The surface this antibody covers has two characters. One side is greasy, built from leucine, isoleucine and alanine side chains on a short helix and a neighbouring strand. The other side is acidic, with glutamate and aspartate side chains on exposed loops, and the target's C-terminal tail runs alongside it. The target is a bacterial cupin domain-containing protein, a member of a family known for its compact β-barrel fold. The binder is an antibody Fv, a heavy and a light variable domain, whose residues carry the prefixes H: and L:. Residues without a prefix belong to the target. Numbering simply counts along each chain as shown, so it does not follow an antibody numbering scheme.

Everything said here about structure or binding is computed from modelled complexes, not measured at the bench.

Target: MKHAHFPDVDGIDALALGLQGAEKMKVKLLSENSVCLELEPGGSSPDHNHEDKERLVVMSGAGEFKTHEGRRPLQPCDFIEFEADEQHQIINTGDEPLVLMCFRNQQ

Starting design: VH: EVQLQQSGTVLARPGTSVKMSCKASGYDFTSSSIHWVKQRPGQGLEWIGSIYPRKGTTNYKQKFKGKAKLTAVTSASTAYMEVNSLTNEDSAVYYCTRKAFLNLLNYWGQGTLVTVSA VL: DIQMTQTTSSLSASLGDRVTIGCRASQDIQIQLNWYQQKPDGAVRLLIYYASHLRSGVPSRFSGSGSGTHFSLTISNLEQEDIGTYFCHQFKSSVRTFGSGTKLEIK

Predicted starting complex, target first:
């Protein structure tokens, strides 16, 4: 059993985790399969792809996600699933922190 | 659960080749790279390279280019490593391991012992 | 290649002891360092990821610390099951490298 209250978990600069291209982004490592992403206003994830499917839930804030097909808005309670190797980026276009939970889909 | 089952012990002669297998179960084999690691007797772990089954992309440590060949058969959920031109320096246990979230090597096979002797 | 150095090749300690195993990187790897345990039968498992984060299912008597070039693994309250060899591993570079290992024996 593992329990964490993610507001109390220290955020790590995304660049220190090797996420090149991230801007104003912190990552909270909750488990090997689950993280919390926090983007300050104007912040963004890398514009990237990766091997694993990615599931995201927007906890608070607002922004956009970008894929090959364009940009679409994000708001609290949105669920997003990116496929393996699908190019994507998360962008905080709002004035408040954008907070997302990110889960590994392979278990 | 994720499992990586490796093929059995190989006794080989110098100058021959060996092809060993790593059968995956419990996850989508095509969605994660398989990495290979060498351990000589009484020595540490040495990374050989990786294969991404979905795209067939391989990466090798320089010293293993041309020495090791990584392949995968997606219909069998199995990765393979062939080591050619065997010498005593190739006697080792060879592990396969799955790269997962956060760039972690968190699932390991049991290892394949290769012994090269005249 | 980034060289990983574990100067202590073996350690002998008593049940209940606290031991610390060191690891040094030849260049700054930030926190992109993992610790692995290899049991006497050869089985390898991940213990600590990103220098200090405990993998689920690993006993809390294991802990990791450090950043940059100096890292340590601490095992408190040693138990018989802790015998084995401990390796540090860097993944800052695309060419992954491991330390030479520290063998832990219990008297």
């Amino acid at each position: 059993m593992k329990h964490a209250h993610f507001p109390d978990v220290d955020g790590i600069d995304a660049l220190a985790l090797g996420l090149q291209g991230a801007e104003k982004m912190k990552v909270k490592l909750l488990s090997e399969n689950s993280v919390c992403l926090e983007l300050e206003p104007g912040g963004s994830s890398p514009d990237h792809n990766h091997e694993d499917k990615e599931r995201l839930v927007v906890m608070s804030g607002a922004g956009e996600f970008k894929t090959h097909e364009g940009r679409r808005p994000l708001q609290p309670c949105d669920f997003i699933e990116f496929e393996a190797d699908e190019q994507h980026q998360i962008i905080n276009t709002g004035d408040e922190p954008l907070v997302l939970m990110c889960f590994r889909n392979q278990q | 659960e994720v499992q990586l089952q490796q093929s059995g012990t190989v006794l080989a002669r110098p100058g021959t080749s060996v092809k060993m297998s790593c059968k995956a179960s419990g996850y989508d084999f095509t969605s994660s790279s398989i990495h290979w690691v060498k351990q000589r007797p009484g020595q540490g772990l040495e990374w050989i390279g990786s294969i991404y089954p979905r795209k067939g992309t391989t990466n090798y440590k320089q010293k293993f280019k041309g020495k090791a060949k990584l392949t995968a058969v997606t219909s069998a959920s199995t990765a393979y490593m062939e080591v050619n031109s065997l010498t005593n320096e190739d006697s080792a246990v060879y592990y396969c391991t799955r790269k997962a979230f956060l760039n972690l090597l968190n699932y390991w096979g049991q290892g394949t012992l290769v012994t090269v002797s005249a | 290649d980034i060289q990983m150095t574990q100067t202590t090749s073996s350690l002998s300690a008593s049940l209940g002891d606290r031991v610390t195993i060191g690891c040094r990187a030849s260049q700054d790897i930030q926190i992109q360092l993992n610790w692995y345990q290899q049991k006497p039968d050869g089985a390898v498992r991940l213990l600590i990821y990103y220098a200090s984060h405990l993998r689920s299912g690993v006993p809390s008597r294991f802990s990791g610390s450090g950043s940059g070039t100096h890292f340590s693994l601490t095992i408190s309250n040693l138990e018989q099951e802790d015998i084995g060899t401990y390796f540090c591993h860097q993944f800052k570079s695309s060419v992954r490298t491991f330390g030479s290992g520290t063998k832990l024996e219990i008297k």

In the starting model, the light chain takes the greasy side. L:Gln30, L:Ile31 and L:Gln32 lie against Ile12, Ala16 and Leu17, while L:Tyr50 and L:His53 reach Leu29. The heavy chain takes the acidic side. H:Ser33 and H:Lys99 hold Glu51, and H:Tyr52, H:Arg54 and H:Lys55 gather around Asp85. Between the two halves sits Glu32, touched by both chains. H:Phe101, in the third heavy-chain loop (CDR-H3), packs on Asn33, Ser34, Val35 and Arg104. Each step below makes one substitution in the current lead, which at first is this starting design.

The first step takes L:tyrosine 49 to threonine. This framework residue sits just before CDR-L2, where its ring packs on Glu32 and its side chain hydrogen-bonds to that residue's backbone. The variant scores far below the starting design, which stays the current lead. The model no longer places the antibody reliably, so there are no new contacts to read. A likely reason is that threonine is too small to replace the broad aromatic surface.

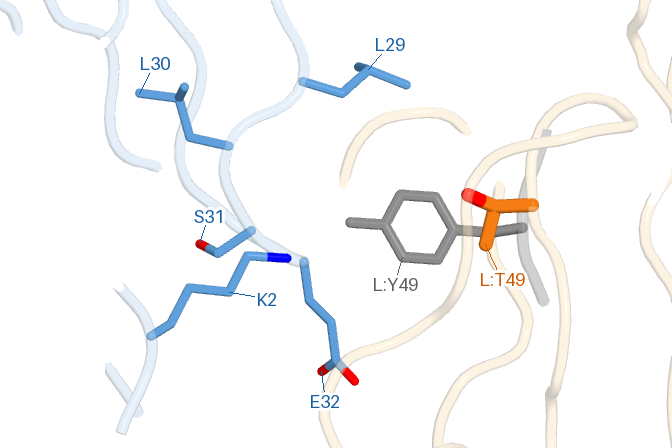
L:tyrosine 49 to threonine, with the old side chain gray, the new one orange and the target's residues blue, including Leu29, Ser31 and Glu32. Here and below, any dashes link polar atoms that lie close in one sampled model; the description keeps to bonds found in a majority of the models.

Next comes L:glutamine 30 to leucine, in CDR-L1. The glutamine packs on Ala16, at the greasy edge of the site. Predicted affinity is essentially unchanged, and the substitution is not carried forward. Leucine packs on Ala16 just as glutamine does. The extra greasiness probably adds little because the contact is with one small side chain.

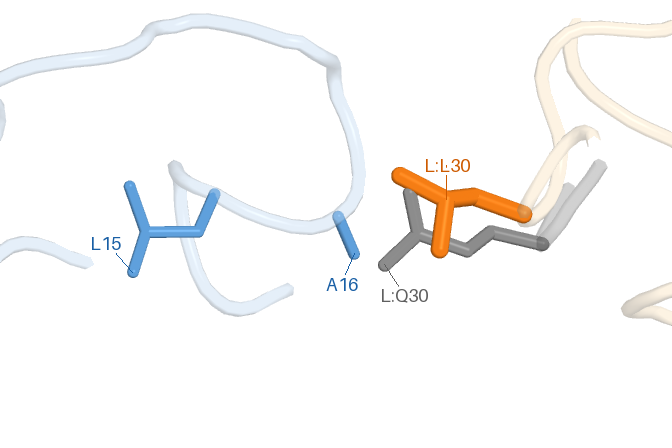
L:glutamine 30 to leucine, beside Leu15 and Ala16.

In CDR-H2, H:lysine 55 to glycine removes a long, positively charged side chain that packs on Asp85. The variant scores level with the current lead, which is kept. Glycine makes no lasting contact of its own, but contacts appear elsewhere, all of them to Asp52: a backbone-to-backbone hydrogen bond from H:Ser31, a hydrogen bond from H:Ser32 and a salt bridge from H:Arg98. These may offset the loss of the lysine.

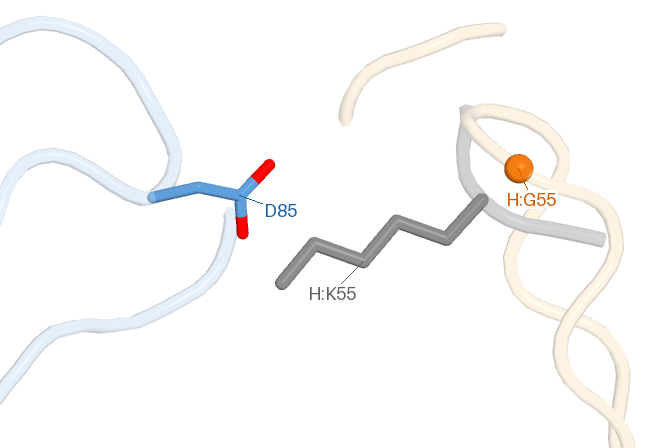
H:lysine 55 to glycine, facing Asp85.

The following step turns to CDR-H3, with H:alanine 100 to aspartate. The alanine only grazes Asp52. Predicted affinity is lower, and the current lead stands. The new aspartate comes close to Glu32 and Asp52 without gripping either, and L:Tyr49 loses both its packing and its hydrogen bond at Glu32. Adding a negative charge beside two acidic residues is the likely problem.

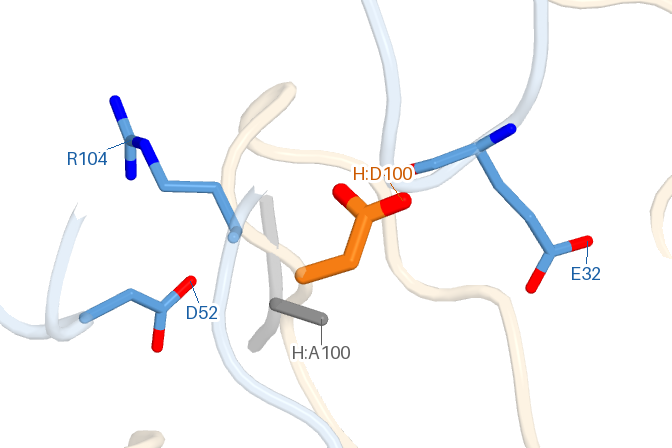
H:alanine 100 to aspartate, near Glu32, Asp52 and Arg104.

H:tyrosine 52 to leucine tests a CDR-H2 residue that packs on Glu51 and Asp85 and hydrogen-bonds to Asp85. Its score is about equal to that of the current lead, so the tyrosine remains. Leucine still packs on Glu51 but lets go of Asp85. H:Lys55 now forms a salt bridge with Asp85, and H:Leu102 packs on Val35. The neighbouring lysine may be covering for the lost tyrosine contact.

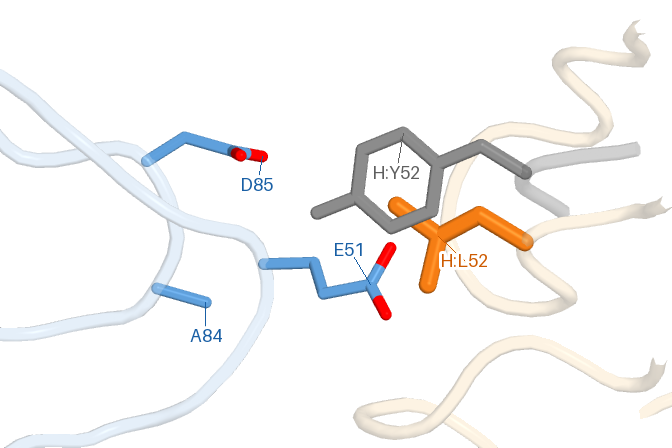
H:tyrosine 52 to leucine, with Glu51, Ala84 and Asp85.

The same residue is tried again as H:tyrosine 52 to aspartate, which swaps the ring that touches Glu51 and Asp85 for a short acid. Again there is no clear difference in predicted affinity, and the current lead does not change. The aspartate sits near Glu51, a like charge that would be expected to hurt. Yet H:Lys55 again bridges to Asp85, H:Leu102 again reaches Val35, and H:Ser31 gains a backbone-to-backbone hydrogen bond with Asp52. As with leucine, those gains may balance the loss.

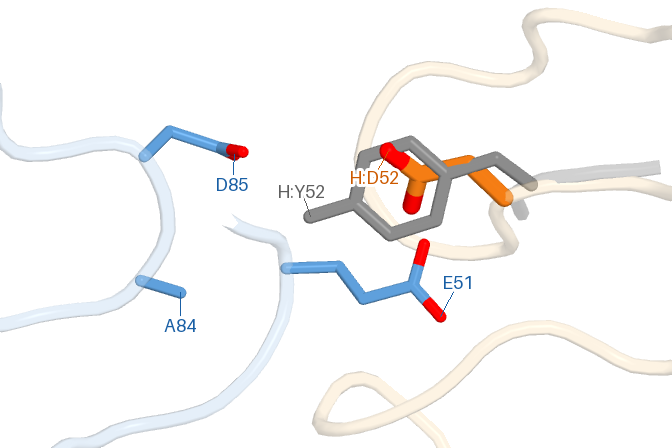
H:tyrosine 52 to aspartate, with Glu51, Ala84 and Asp85.

At the tip of CDR-H3, H:phenylalanine 101 to glutamate replaces the aromatic ring that packs on Asn33, Ser34, Val35 and Arg104. This variant scores below the current lead and is set aside. The glutamate keeps contact with Asn33 and Arg104 and hydrogen-bonds to the backbone of Asn105, but it gives up Ser34 and Val35 and lies close to Asp52. H:Asn106 also loses its hydrogen bond to Glu32. A charged side chain is probably a poor substitute for a greasy ring here, especially with another acid nearby.

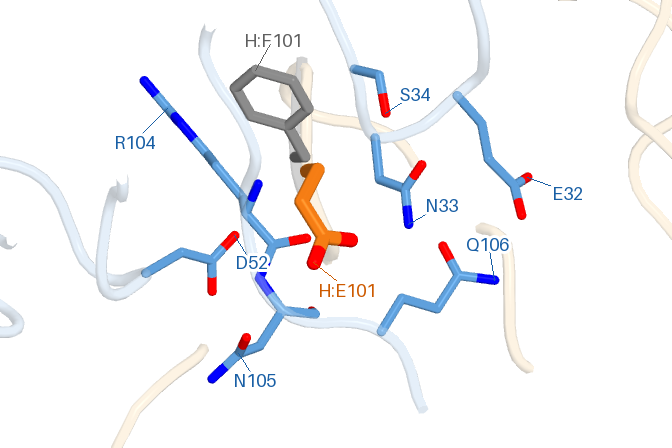
H:phenylalanine 101 to glutamate, among Asn33, Ser34, Asp52, Arg104 and Asn105.

L:tyrosine 49 to glutamine returns to the framework residue that packs on Glu32 and hydrogen-bonds to its backbone. Predicted affinity is far lower, and the tyrosine stays. As with threonine, the model finds no dependable placement for the antibody. Glutamine is longer than threonine and can hydrogen-bond, so the missing piece is more likely the aromatic ring.

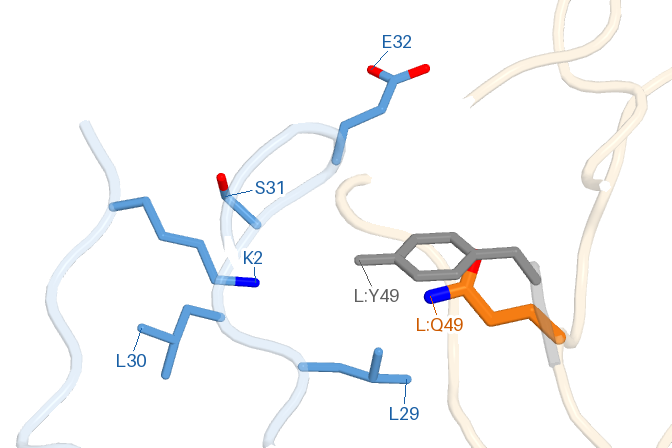
L:tyrosine 49 to glutamine, near Leu29, Ser31 and Glu32.

H:alanine 100 to leucine puts a larger, uncharged side chain where the alanine barely reaches Asp52. The variant scores above the starting design and becomes the current lead. Leucine itself makes no steady contact with the target. The changes lie elsewhere: L:Tyr50 gains a hydrogen bond to the backbone of Leu17, and L:Ser56 bonds to Glu32 through both its backbone and its side chain, while H:Asn106 and L:Arg55 lose their links to Glu32. These shifts accompany the gain, but they do not show how the leucine brings it about.

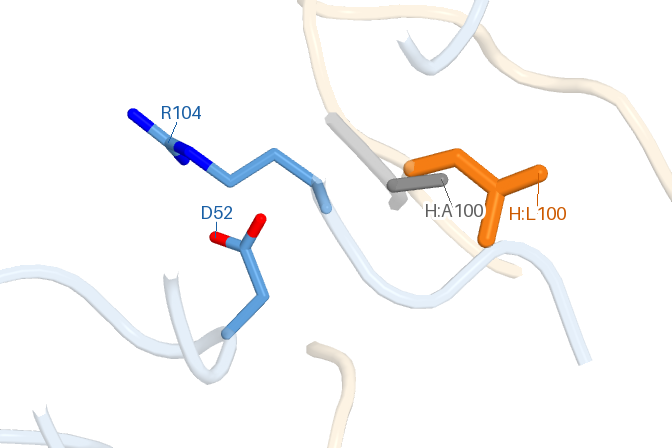
H:alanine 100 to leucine, near Asp52 and Arg104.

With H:Leu100 in place, the next substitution is L:tyrosine 50 to phenylalanine, in CDR-L2. The tyrosine packs on Leu17 and Leu29 and hydrogen-bonds to the backbone of Leu17. Removing its hydroxyl leaves a variant that scores below the current lead, so the tyrosine is retained. Phenylalanine still packs on both leucines, but the hydrogen bond is gone. Since the greasy contact survives, that lost polar link is the likeliest cause.

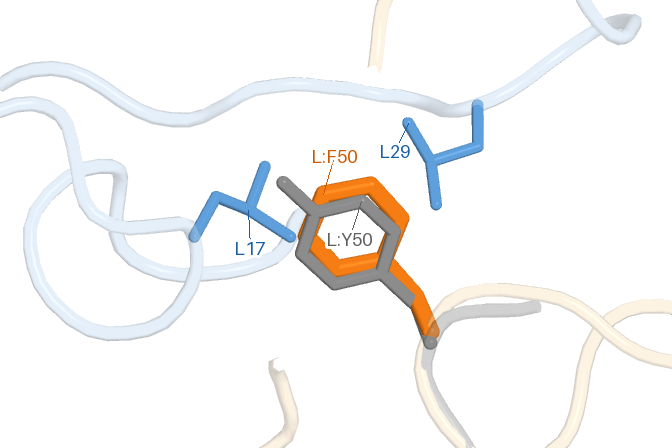
L:tyrosine 50 to phenylalanine, against Leu17 and Leu29.

H:arginine 54 to glycine strips a CDR-H2 side chain that packs on Ala84 and forms a salt bridge with Asp85. Predicted affinity falls a long way, and the current lead is unchanged. The antibody no longer settles into a trustworthy position in the model. Glycine offers neither charge nor side-chain surface at this acidic spot, which probably explains much of the drop.

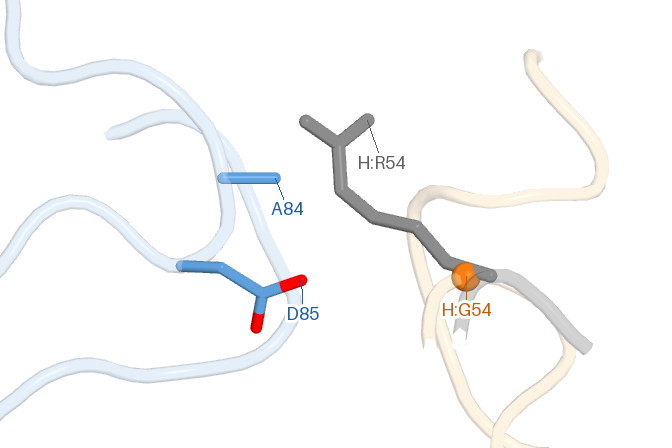
H:arginine 54 to glycine, facing Ala84 and Asp85.

In CDR-H1, H:serine 32 to aspartate changes a small residue that just brushes Glu51. The result scores far below the current lead and goes no further. The new side chain sits near Asp52, and L:Tyr50 loses its hydrogen bond to the backbone of Leu17. Repulsion between like charges is the natural suspect.

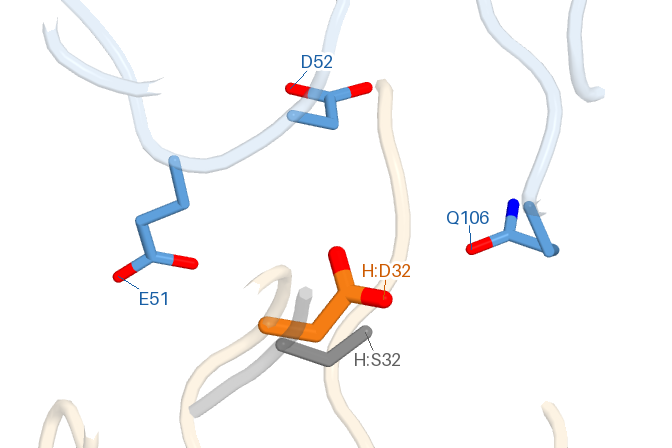
H:serine 32 to aspartate, near Glu51, Asp52 and Gln106.

H:asparagine 106 to lysine follows, near the end of CDR-H3. In the current lead this asparagine has no lasting contact with the target, having lost its earlier bond to Glu32. Predicted affinity is higher with lysine, and the variant becomes the current lead. The lysine lies only at the margin of Glu32 and Gln106, while H:Val2 now packs on Gln107 and L:Ser56 loses its side-chain hydrogen bond to Glu32. A positive charge near Glu32 is a plausible source of the gain, even without a firm salt bridge in this model.

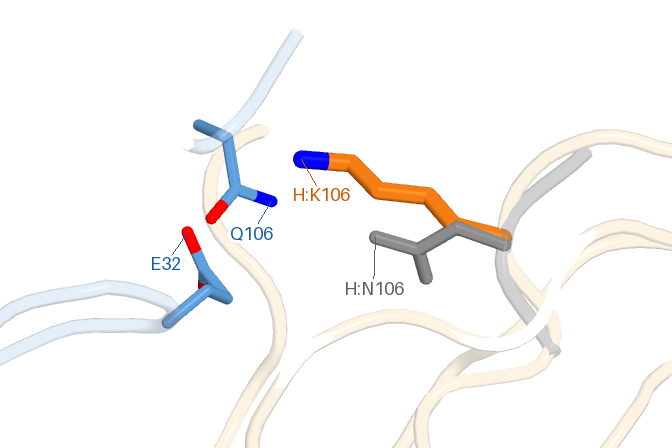
H:asparagine 106 to lysine, near Glu32 and Gln106.

H:serine 32 to glycine revisits the CDR-H1 residue that lightly touches Glu51, this time removing its side chain altogether. The variant scores above the current lead and replaces it. Glycine grazes Glu51 much as serine did, and H:Leu100 now packs on Gln107. Perhaps the smaller residue lets the neighbouring loops fit better, though the contacts do not prove it.

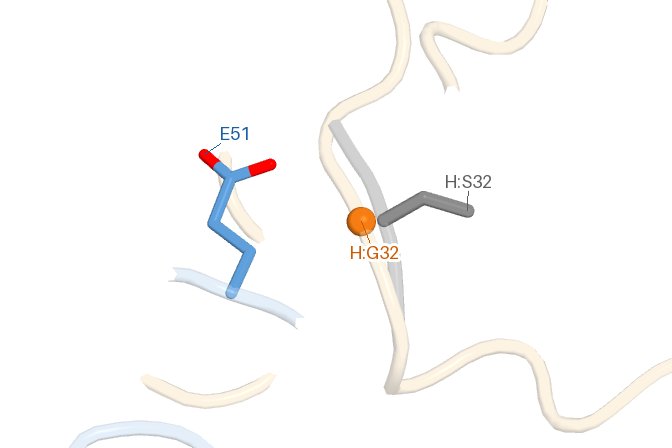
H:serine 32 to glycine, beside Glu51.

H:arginine 54 to lysine keeps the positive charge but changes the shape of the group carrying it. In the current lead the arginine packs on Ala84, hydrogen-bonds to that residue's backbone and forms a salt bridge with Asp85. Predicted affinity stays about the same, and the arginine is kept. Lysine preserves the hydrogen bond and the salt bridge while losing the packing on Ala84. Keeping the charge is probably what makes the exchange tolerable.

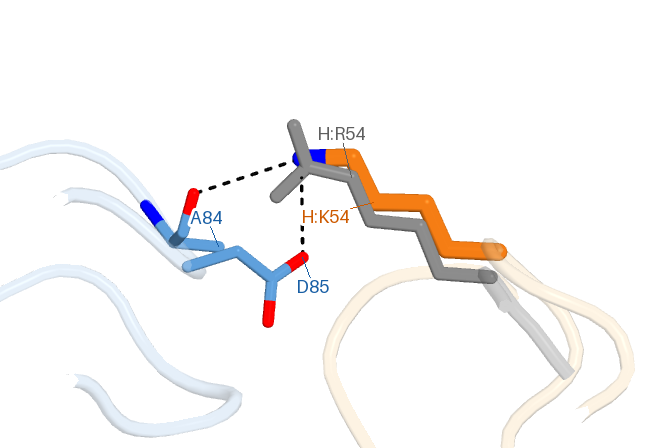
H:arginine 54 to lysine, with Ala84 and Asp85.

H:arginine 54 to histidine goes further, replacing the same three-part contact with a shorter ring. This variant also scores on a par with the current lead, which remains in place. Histidine merely skims Asp85, and no other new contact stands out. The contacts therefore do not explain why so little is lost.

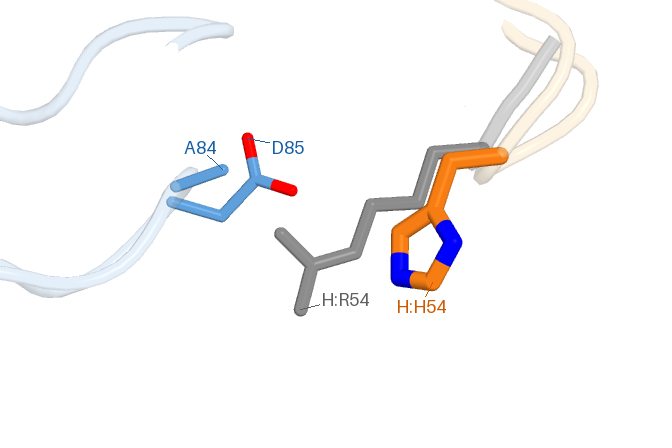
H:arginine 54 to histidine, with Ala84 and Asp85.

L:tyrosine 49 to tryptophan keeps an aromatic ring at the framework position but makes it larger. In the current lead the tyrosine packs on Glu32. The tryptophan variant scores below that lead and is not adopted. It touches more of the target, packing on Leu29, Ser31 and Glu32, yet H:Leu102 loses its own packing on Leu29. The bulkier ring may be crowding out its neighbour.

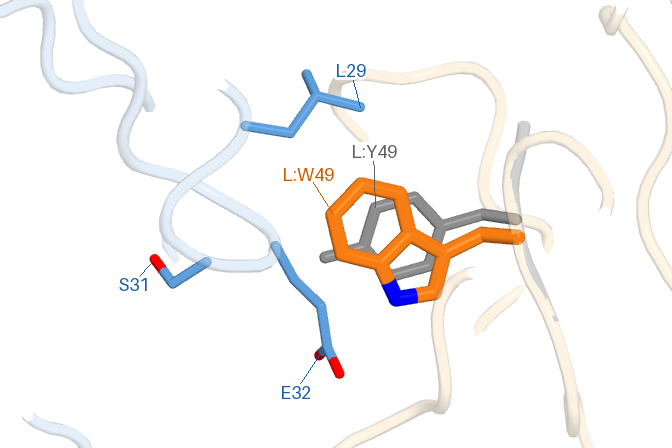
L:tyrosine 49 to tryptophan, near Leu29, Ser31 and Glu32.

The overall best design is therefore the one carrying H:Leu100, H:Lys106 and H:Gly32. It scores far above the starting design, and its interface is modelled with confidence. In this final model H:Lys106 forms a salt bridge with Glu32, and H:Val2, H:Tyr27 and H:Leu100 all pack on Gln107.

Final design: VH: EVQLQQSGTVLARPGTSVKMSCKASGYDFTSGSIHWVKQRPGQGLEWIGSIYPRKGTTNYKQKFKGKAKLTAVTSASTAYMEVNSLTNEDSAVYYCTRKLFLNLLKYWGQGTLVTVSA VL: DIQMTQTTSSLSASLGDRVTIGCRASQDIQIQLNWYQQKPDGAVRLLIYYASHLRSGVPSRFSGSGSGTHFSLTISNLEQEDIGTYFCHQFKSSVRTFGSGTKLEIK

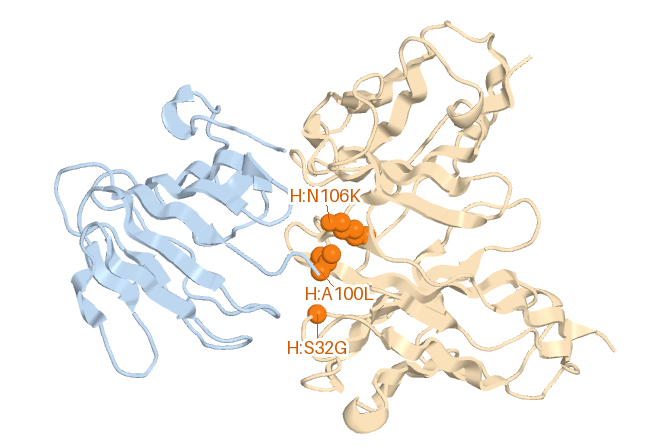
The whole final complex, with the target pale blue, the binder pale orange and the side chains that differ from the start shown as orange spheres.

What the predictions favor is a binder that matches the two characters of this surface. On the greasy side, position L:50 wants a tyrosine, whose ring covers Leu17 and Leu29 and whose hydroxyl appears to matter as well. L:49 also wants a tyrosine: small or flexible polar side chains fare very badly there, and a larger ring fares worse too. L:30 is forgiving, at least between glutamine and leucine.

On the acidic side, H:54 needs a real side chain. Arginine, lysine and histidine score alike, so a full salt bridge with Asp85 seems helpful but not essential, while glycine is strongly disfavored. H:52 and H:55 tolerate the changes tried one at a time, perhaps because neighbours compensate, but changing both together is untested. H:Ser33 and H:Lys99 hold Glu51 in the final model, though neither was varied.

In CDR-H3, H:101 favors a greasy aromatic over an acid, H:100 favors leucine over alanine and aspartate, and H:106 favors lysine near Glu32. At H:32, glycine is preferred and aspartate is strongly disfavored. The clearest warning is against new negative charge close to Glu32, Glu51 and Asp52: it lowers predicted affinity at H:32, H:100 and H:101, although H:52 shows that the rule has exceptions.